Scientist: The target is a bacterial thioesterase superfamily protein: MFVKSATLGSLQSFGTNTIAGHIGIEFTEIGTDYISARMPVDKRTHQPFGILHGGASVVLAETLGSIASFLCIPENENKHAVGLEINANHLRPVKEGYVHGTVRPIHVGRTTHIWDIRITNEENKLVCISRLTVAIVNADR

The starting nanobody, numbered sequentially along its chain, is: QLQLVESGGGLVQAGGSMRLSCAASRNIDGYSVGWHRQAPGKQRELVAKIAKEFIYYADSVKGRFTISRDNTKNTVYLQMNSLKVEDTAVYYCAASPIFGRETYWGQGTQVTVSS

Predicted complex (target, then binder):
């Protein structure tokens, strides 16, 4: 389903000088139809009482889904992936360590991609479930 | 606003080389930057594109043209070697955020390849 060839290093480069890089998101795995990354739970991602900020989980989800959409766009097409909507349900607090996110396709169409992102703690318990809708737009205009 | 200024176009003999430059008004690391060309009476076509480490070339120029980027100068280059008369066109630089909607275009620079 991914049509672009990528390495973990090439995916990591999307985070340079961005919020994803600033809060420590690291890509950990690339499959044929999924990507995984981890995000630290520390002062970079804490909310005021020292647990993972729900919004940080959404940054991880958006990052995974947007990059997944980018990898699905053929190199000879002049199209871009633009986030339209993201929702999230926060299911479990995390105080330290890492959370692990994996993005998988729900729908990869010509003009719309819909991604399922699941984020777990280090015991593989659900921390956040998210869905991202991405529009695929022409860049020629 | 992102402003793009192309330079380096002109007249060149077939078989010759030319380098086009696209200078951006600010950092372009998060942008997909491409060169398009439009010959008289033809539709504009994508020639080469660079986004992070991902590079694309149209079949008609593969092996002859090289796109590159210098982020310290906010500039994208198109090195054109082994030029052919059919490469004659106005060449445009275009940039879009990799994850965005808006496309910024330069004014264009004429490349004329004489036989």
């Amino acid at each position: 389903m991914f049509v672009k060839s990528a390495t973990l290093g090439s995916l990591q480069s999307f985070g340079t000088n961005t919020i994803a890089g600033h809060i420590g998101i690291e890509f950990t795995e690339i499959g044929t139809d999924y990507i995984s990354a981890r995000m630290p739970v520390d002062k970079r991602t804490h909310q005021p009482f020292g647990i993972l900020h729900g919004g940080a989980s959404v940054v991880l989800a958006e990052t995974l889904g947007s990059i997944a959409s980018f990898l699905c766009i053929p190199e000879n097409e002049n199209k871009h992936a633009v986030g339209l909507e993201i929702n999230a349900n926060h299911l479990r607090p995390v105080k330290e360590g890492y959370v692990h996110g994996t993005v998988r396709p729900i729908h990869v169409g010509r003009t719309t991609h819909i991604w399922d992102i699941r984020i777990t703690n280090e015991e593989n318990k659900l921390v956040c479930i998210s869905r991202l809708t991405v529009a695929i737009v022409n860049a020629d205009r | 606003q992102l402003q793009l200024v192309e330079s380096g176009g002109g007249l060149v003999q077939a078989g010759g080389s030319m380098r086009l430059s696209c200078a951006a008004s600010r950092n372009i690391d998060g942008y997909s930057v491409g060169w398009h060309r439009q010959a008289p009476g033809k539709q504009r076509e994508l020639v080469a594109k660079i986004a992070k480490e991902f590079i694309y070339y149209a079949d008609s120029v593969k092996g002859r043209f090289t796109i590159s980027r210098d982020n310290t100068k906010n500039t994208v280059y198109l090195q054109m070697n082994s030029l052919k008369v059919e490469d004659t066109a106005v060449y445009y630089c275009a940039a879009s955020p990799i994850f965005g909607r808006e496309t910024y275009w330069g004014q264009g620079t004429q490349v004329t390849v004489s036989s």

All structures and outcomes here are computed predictions, with no experiment to confirm them.

The first variant changes the binder's K to L at position 52 and G to F at position 100. How does it fare?

Colleague: K52, in CDR2, hydrogen-bonds to the backbone of target S13 and rests against target F14. G100, in CDR3, only grazes the target's H80, A81, V82 and V137. The variant ranks worse than the start, which remains the reference. It has no reliable predicted pose, so neither mutation can be singled out, though phenylalanine may be too bulky for the glycine's place.

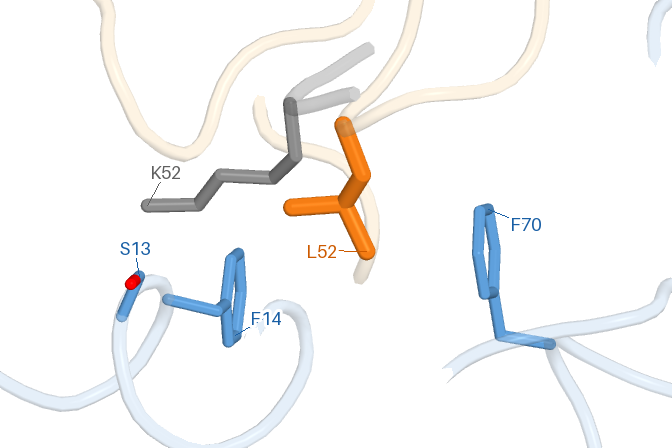
K to L at position 52 is shown near target S13, F14 and F70, with the old side chain gray, the new one orange and target residues blue. Only one of the repeated predictions is pictured each time, with dashes for its possible hydrogen bonds; the text goes by what most predictions agree on, which may be fewer bonds.

Scientist: What about F to Y at position 99 with R to K at position 101?

Colleague: Both are in CDR3. F99 nestles among the target's helical residues F14, S66, I67 and F70, while R101 lies against target V82 and V137. This pair scores far below the reference, with no dependable pose. Burying a hydroxyl in a mostly nonpolar pocket could be costly, but the lysine may contribute too.

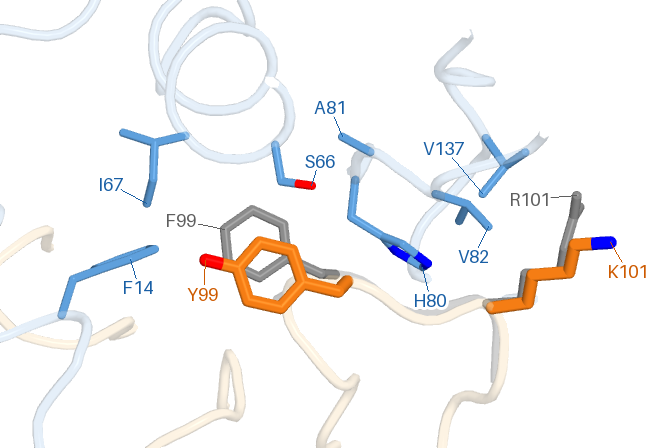
F to Y at position 99 and R to K at position 101 appear with target F14, S66, I67, V82 and V137.

Scientist: And F to V at position 99 alone?

Colleague: That replaces the ring touching target F14, S66, I67 and F70, and the variant ranks far worse. Its placement is uncertain, but valine is probably too short to fill the pocket, despite being hydrophobic.

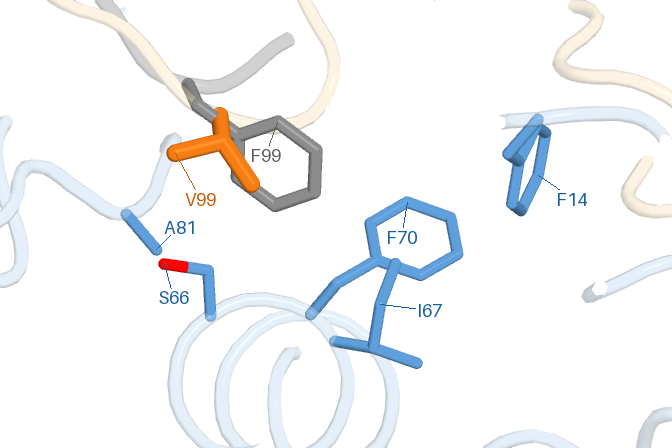
F to V at position 99 is shown among target F14, S66, I67, F70 and A81.

Scientist: Next is Y to E at position 56 with I to A at position 98.

Colleague: Y56 in CDR2 leans on the target's loop residues E75 and N76, and I98 in CDR3 touches target F14 and F70. The result is far below the reference, and no trustworthy pose emerges. Glutamate might repel target E75, and alanine offers less nonpolar surface, but the effects cannot be separated.

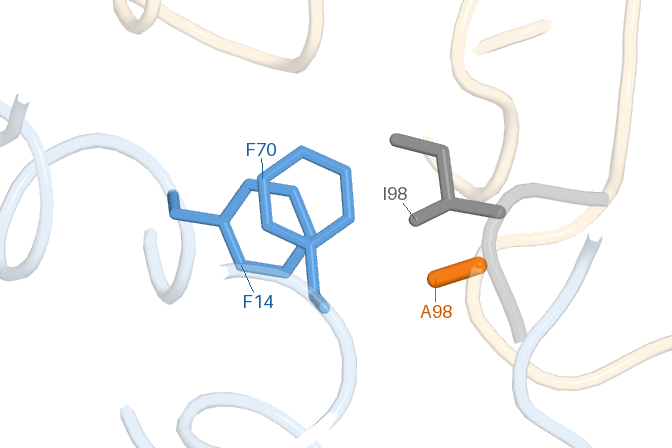
I to A at position 98 is shown beside target F14 and F70.

Scientist: How about F to R at position 54 with I to Y at position 98?

Colleague: F54 in CDR2 spans the target's K4, A6, S10, F14, F70 and L71, sharing F14 and F70 with binder I98. This variant ranks far worse and cannot be placed reliably. Arginine would bring a positive charge to a largely nonpolar patch near target K4, and tyrosine could crowd its neighbours. Either might account for the drop.

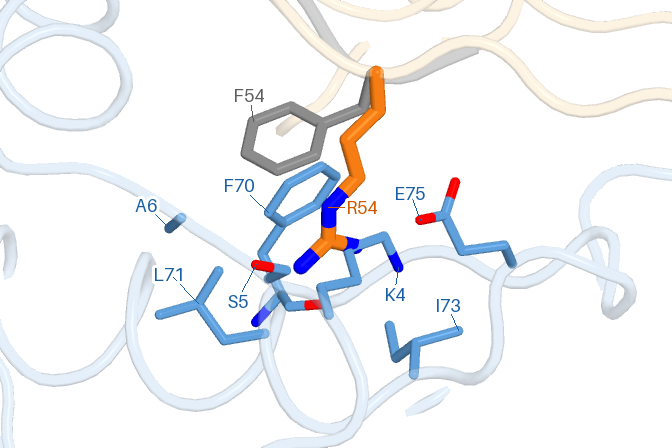
F to R at position 54 is laid onto the reference's pose, near target K4, A6, F70 and L71.

Scientist: What happens with F to A at position 54 and P to D at position 97?

Colleague: F54 covers that same patch, and P97 in CDR3 hydrogen-bonds through its backbone to target H80. The combination scores far below the reference, leaving the pose unresolved. Losing the ring plausibly uncovers the patch, although the new charge at position 97 could also matter.

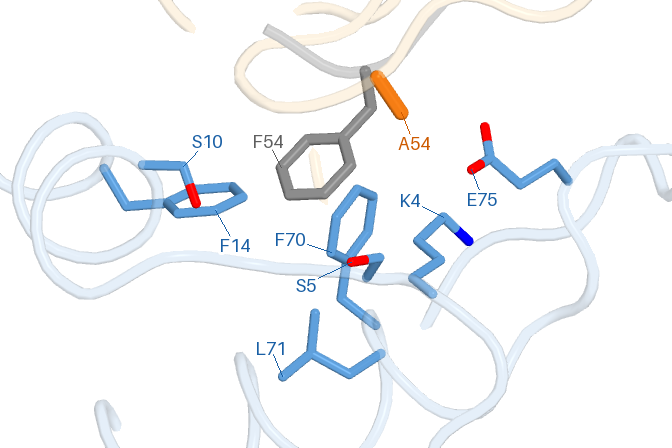
F to A at position 54 is overlaid on the reference's pose, with target K4, S10, F14, F70 and L71.

Scientist: Then comes F to M at position 99.

Colleague: The ring in the pocket of target F14, S66, I67 and F70 gives way to a flexible chain. It ranks far worse, without a credible pose. Taken with valine, this suggests that the pocket needs phenylalanine's flat, rigid shape as well as its hydrophobicity.

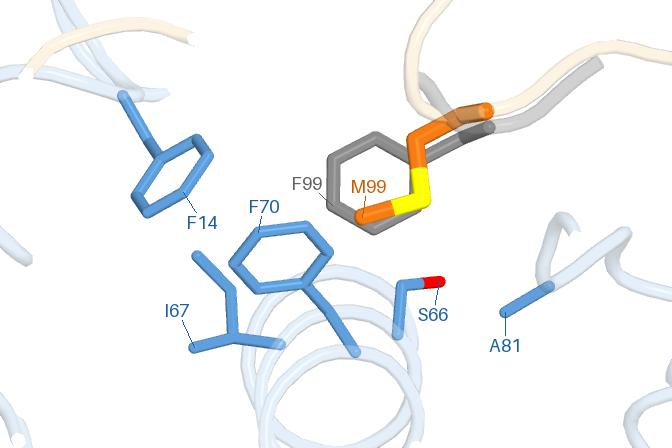
F to M at position 99 appears with target F14, S66, I67, F70 and A81.

Scientist: What does T to G at position 103 do?

Colleague: T103 in CDR3 hydrogen-bonds to the backbone of target A139. The variant scores about level with the reference and is not carried forward. Glycine merely brushes target A139 and R141, so that bond seems to add little here, perhaps because water can replace it.

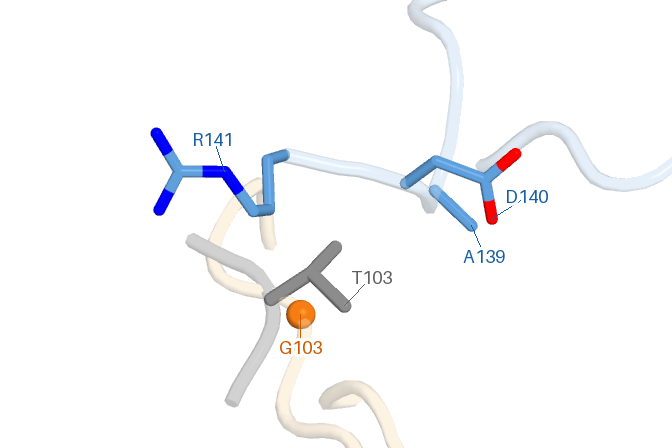
T to G at position 103 is shown near target A139, D140 and R141.

Scientist: And F to L at position 54?

Colleague: The phenylalanine contacts target K4, A6, S10, F14, F70 and L71. With leucine, the design ranks far worse. No new contacts can be read with confidence, but a smaller, branched side chain probably cannot cover so broad a surface.

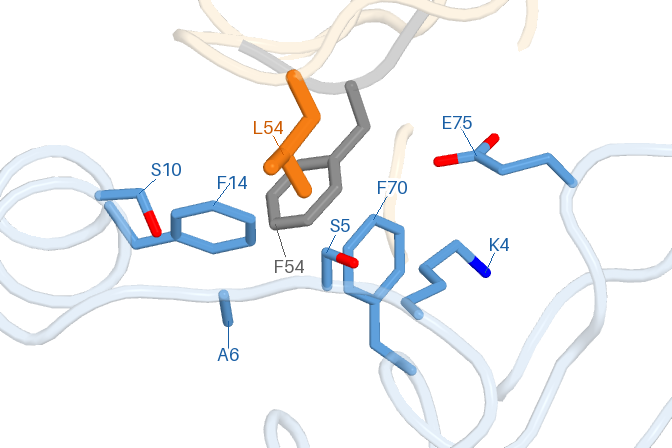
F to L at position 54 appears beside target K4, A6, S10, F14 and F70.

Scientist: And F to W at position 54?

Colleague: Again this replaces the ring lying across target K4, A6, S10, F14, F70 and L71. The variant scores above the reference and takes its place. W54 keeps those contacts except L71 and adds a hydrogen bond to the backbone of target S5. The indole likely suits this site because it combines a broad aromatic face with an NH donor.

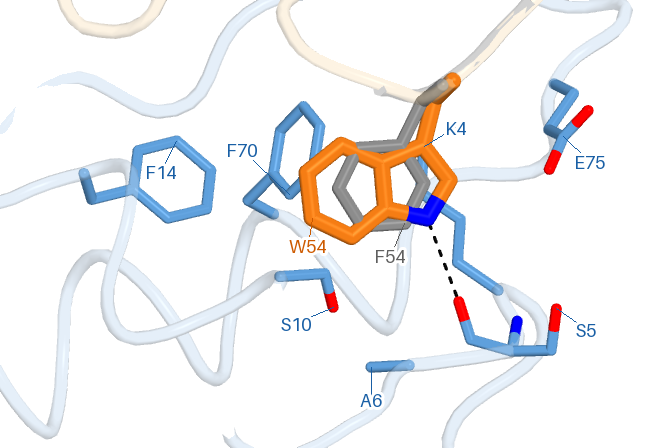
F to W at position 54 is shown with target K4, S5, A6, S10, F14 and F70.

Scientist: With W54 in place, what about P to A at position 97?

Colleague: The proline's backbone hydrogen-bonds to target H80. Alanine ranks better, so A97 joins the reference. That bond persists, binder I98 gains a backbone-to-backbone hydrogen bond with target A81, and binder T103 gains a bond to target H80, while binder R101 loses touch with target V137. Removing proline's constraint may let CDR3 settle along the target's strand.

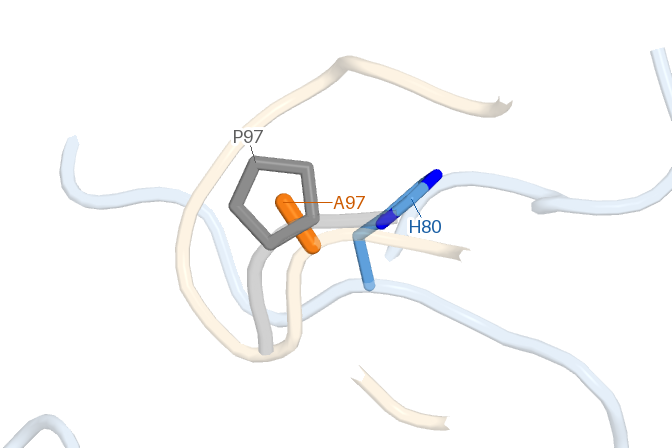
P to A at position 97 is shown next to target H80.

Scientist: Next is S to F at position 96.

Colleague: In the current reference, this CDR3 serine only skims target N78, H80 and A139. The variant scores above it and becomes the new reference. F96 rests against target N78 and A139. Elsewhere, binder K49 gains a hydrogen bond to target N78 and binder F99 reaches target A81, though binder I98 loses target F14. The ring probably fills space that serine leaves empty.

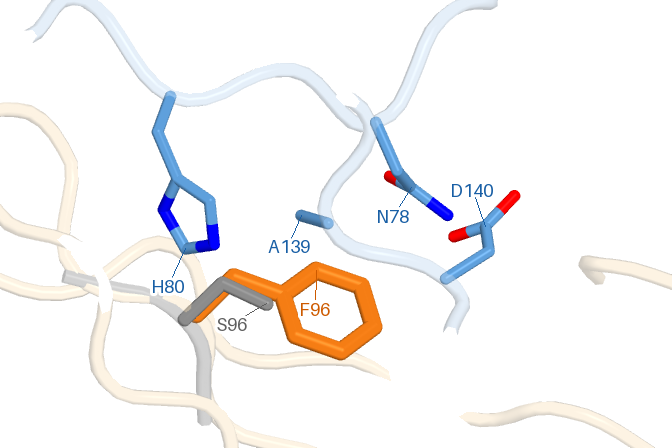
S to F at position 96 appears among target N78, H80, A139 and D140.

Scientist: How does R to M at position 101 compare?

Colleague: R101 now lies against target V82. Methionine ranks worse, so arginine stays. M101 makes only glancing contact with target H80, V82 and V137, although binder F96 picks up target D140. Arginine's longer reach may hold it against the strand more effectively.

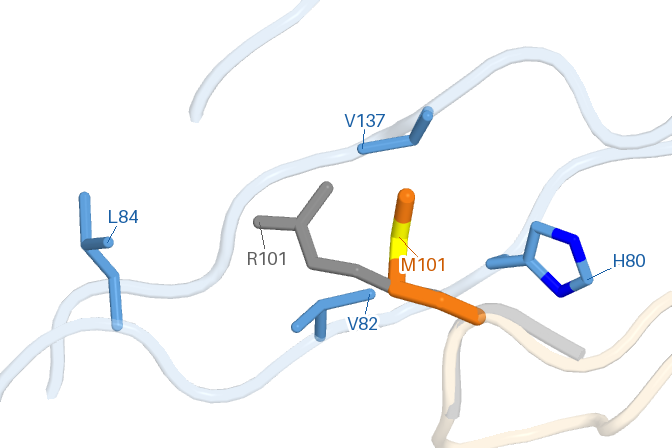
R to M at position 101 is shown with target H80, V82, L84 and V137.

Scientist: What about I to V at position 55?

Colleague: I55 in CDR2 just grazes target E75. The ranking is essentially unchanged, and the reference keeps isoleucine. Valine has no consistent target contact, which suggests that this position contributes little to the interface.

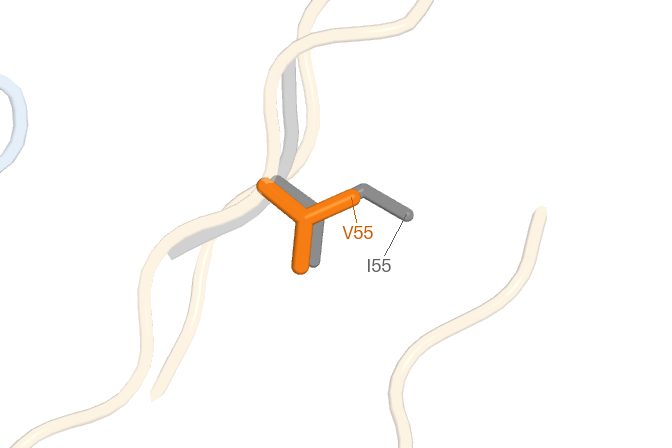
I to V at position 55 is shown with no target residue close enough to draw.

Scientist: And K to Y at position 52 together with T to S at position 103?

Colleague: At this point K52 rests on target S13 and F14, and T103 hydrogen-bonds to target H80 and the backbone of target A139. The pair scores above the reference, and both are carried forward. Y52 and S103 keep the same contacts, while binder W54 gains target L11, and binder F96 and framework W105 both reach target D140. Tyrosine may fit the helix better, or the smaller serine may let the target's loop come closer, but neither mutation is isolated.

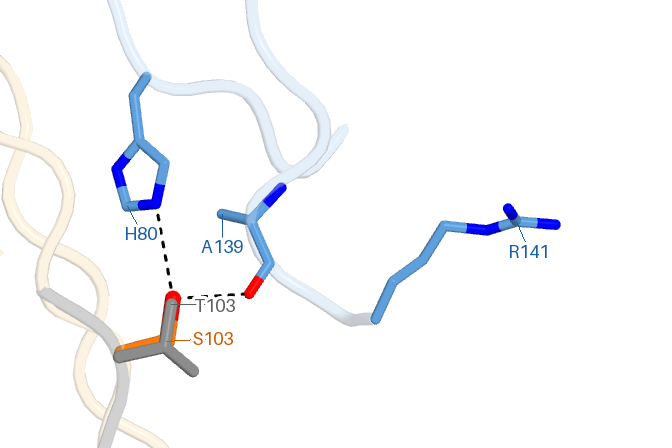
T to S at position 103 appears near target H80, A139 and R141.

Scientist: What does E to D at position 53 do?

Colleague: E53 in CDR2 touches target S10. The variant ranks about the same, so E53 stays. Aspartate also touches S10, which suggests that either length of acidic side chain serves.

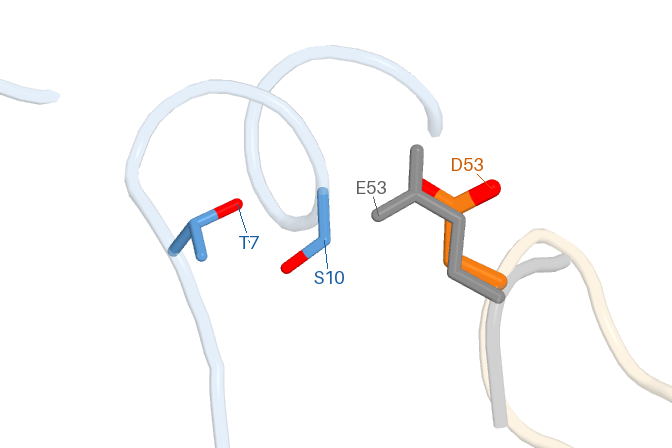
E to D at position 53 is shown beside target T7 and S10.

Scientist: Which design ranks best overall?

Colleague: It carries Y52, W54, F96, A97 and S103, scores far above the start, and has a confidently predicted interface. Its sequence is: QLQLVESGGGLVQAGGSMRLSCAASRNIDGYSVGWHRQAPGKQRELVAKIAYEWIYYADSVKGRFTISRDNTKNTVYLQMNSLKVEDTAVYYCAAFAIFGRESYWGQGTQVTVSS

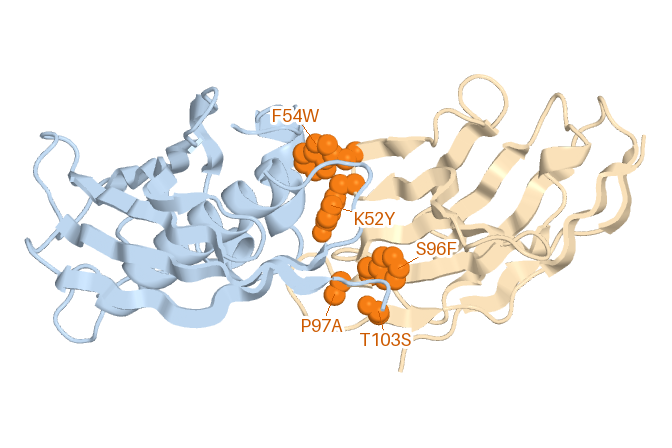
The whole final complex shows the target in pale blue and the binder in pale orange, with side chains that differ from the start as orange spheres.

Scientist: So what does this target want from a binder?

Colleague: The predictions favor aromatic side chains on the target's helical patch around F14 and F70. Binder position 54 does best with tryptophan, which covers the patch and bonds to the backbone of target S5. Position 99 favors phenylalanine, with I98 alongside it.

Along the target's strand from H80 to V82, they favor a CDR3 that makes backbone hydrogen bonds, with alanine over proline at position 97 and arginine over methionine at 101. Phenylalanine at 96 adds contact with the target's loop residues N78, A139 and D140. Binder Y52 and S103 are favored as a pair, while positions 53 and 55 tolerate the conservative mutations tried.

The clearest thing to avoid for predicted binding is replacing the ring at 54 or 99 with a nonaromatic side chain, even a hydrophobic one. New charges at 54, 56 or 97, substitutions at 98, tyrosine at 99 and bulk at 100 also look unfavorable, but that evidence comes only from paired mutations.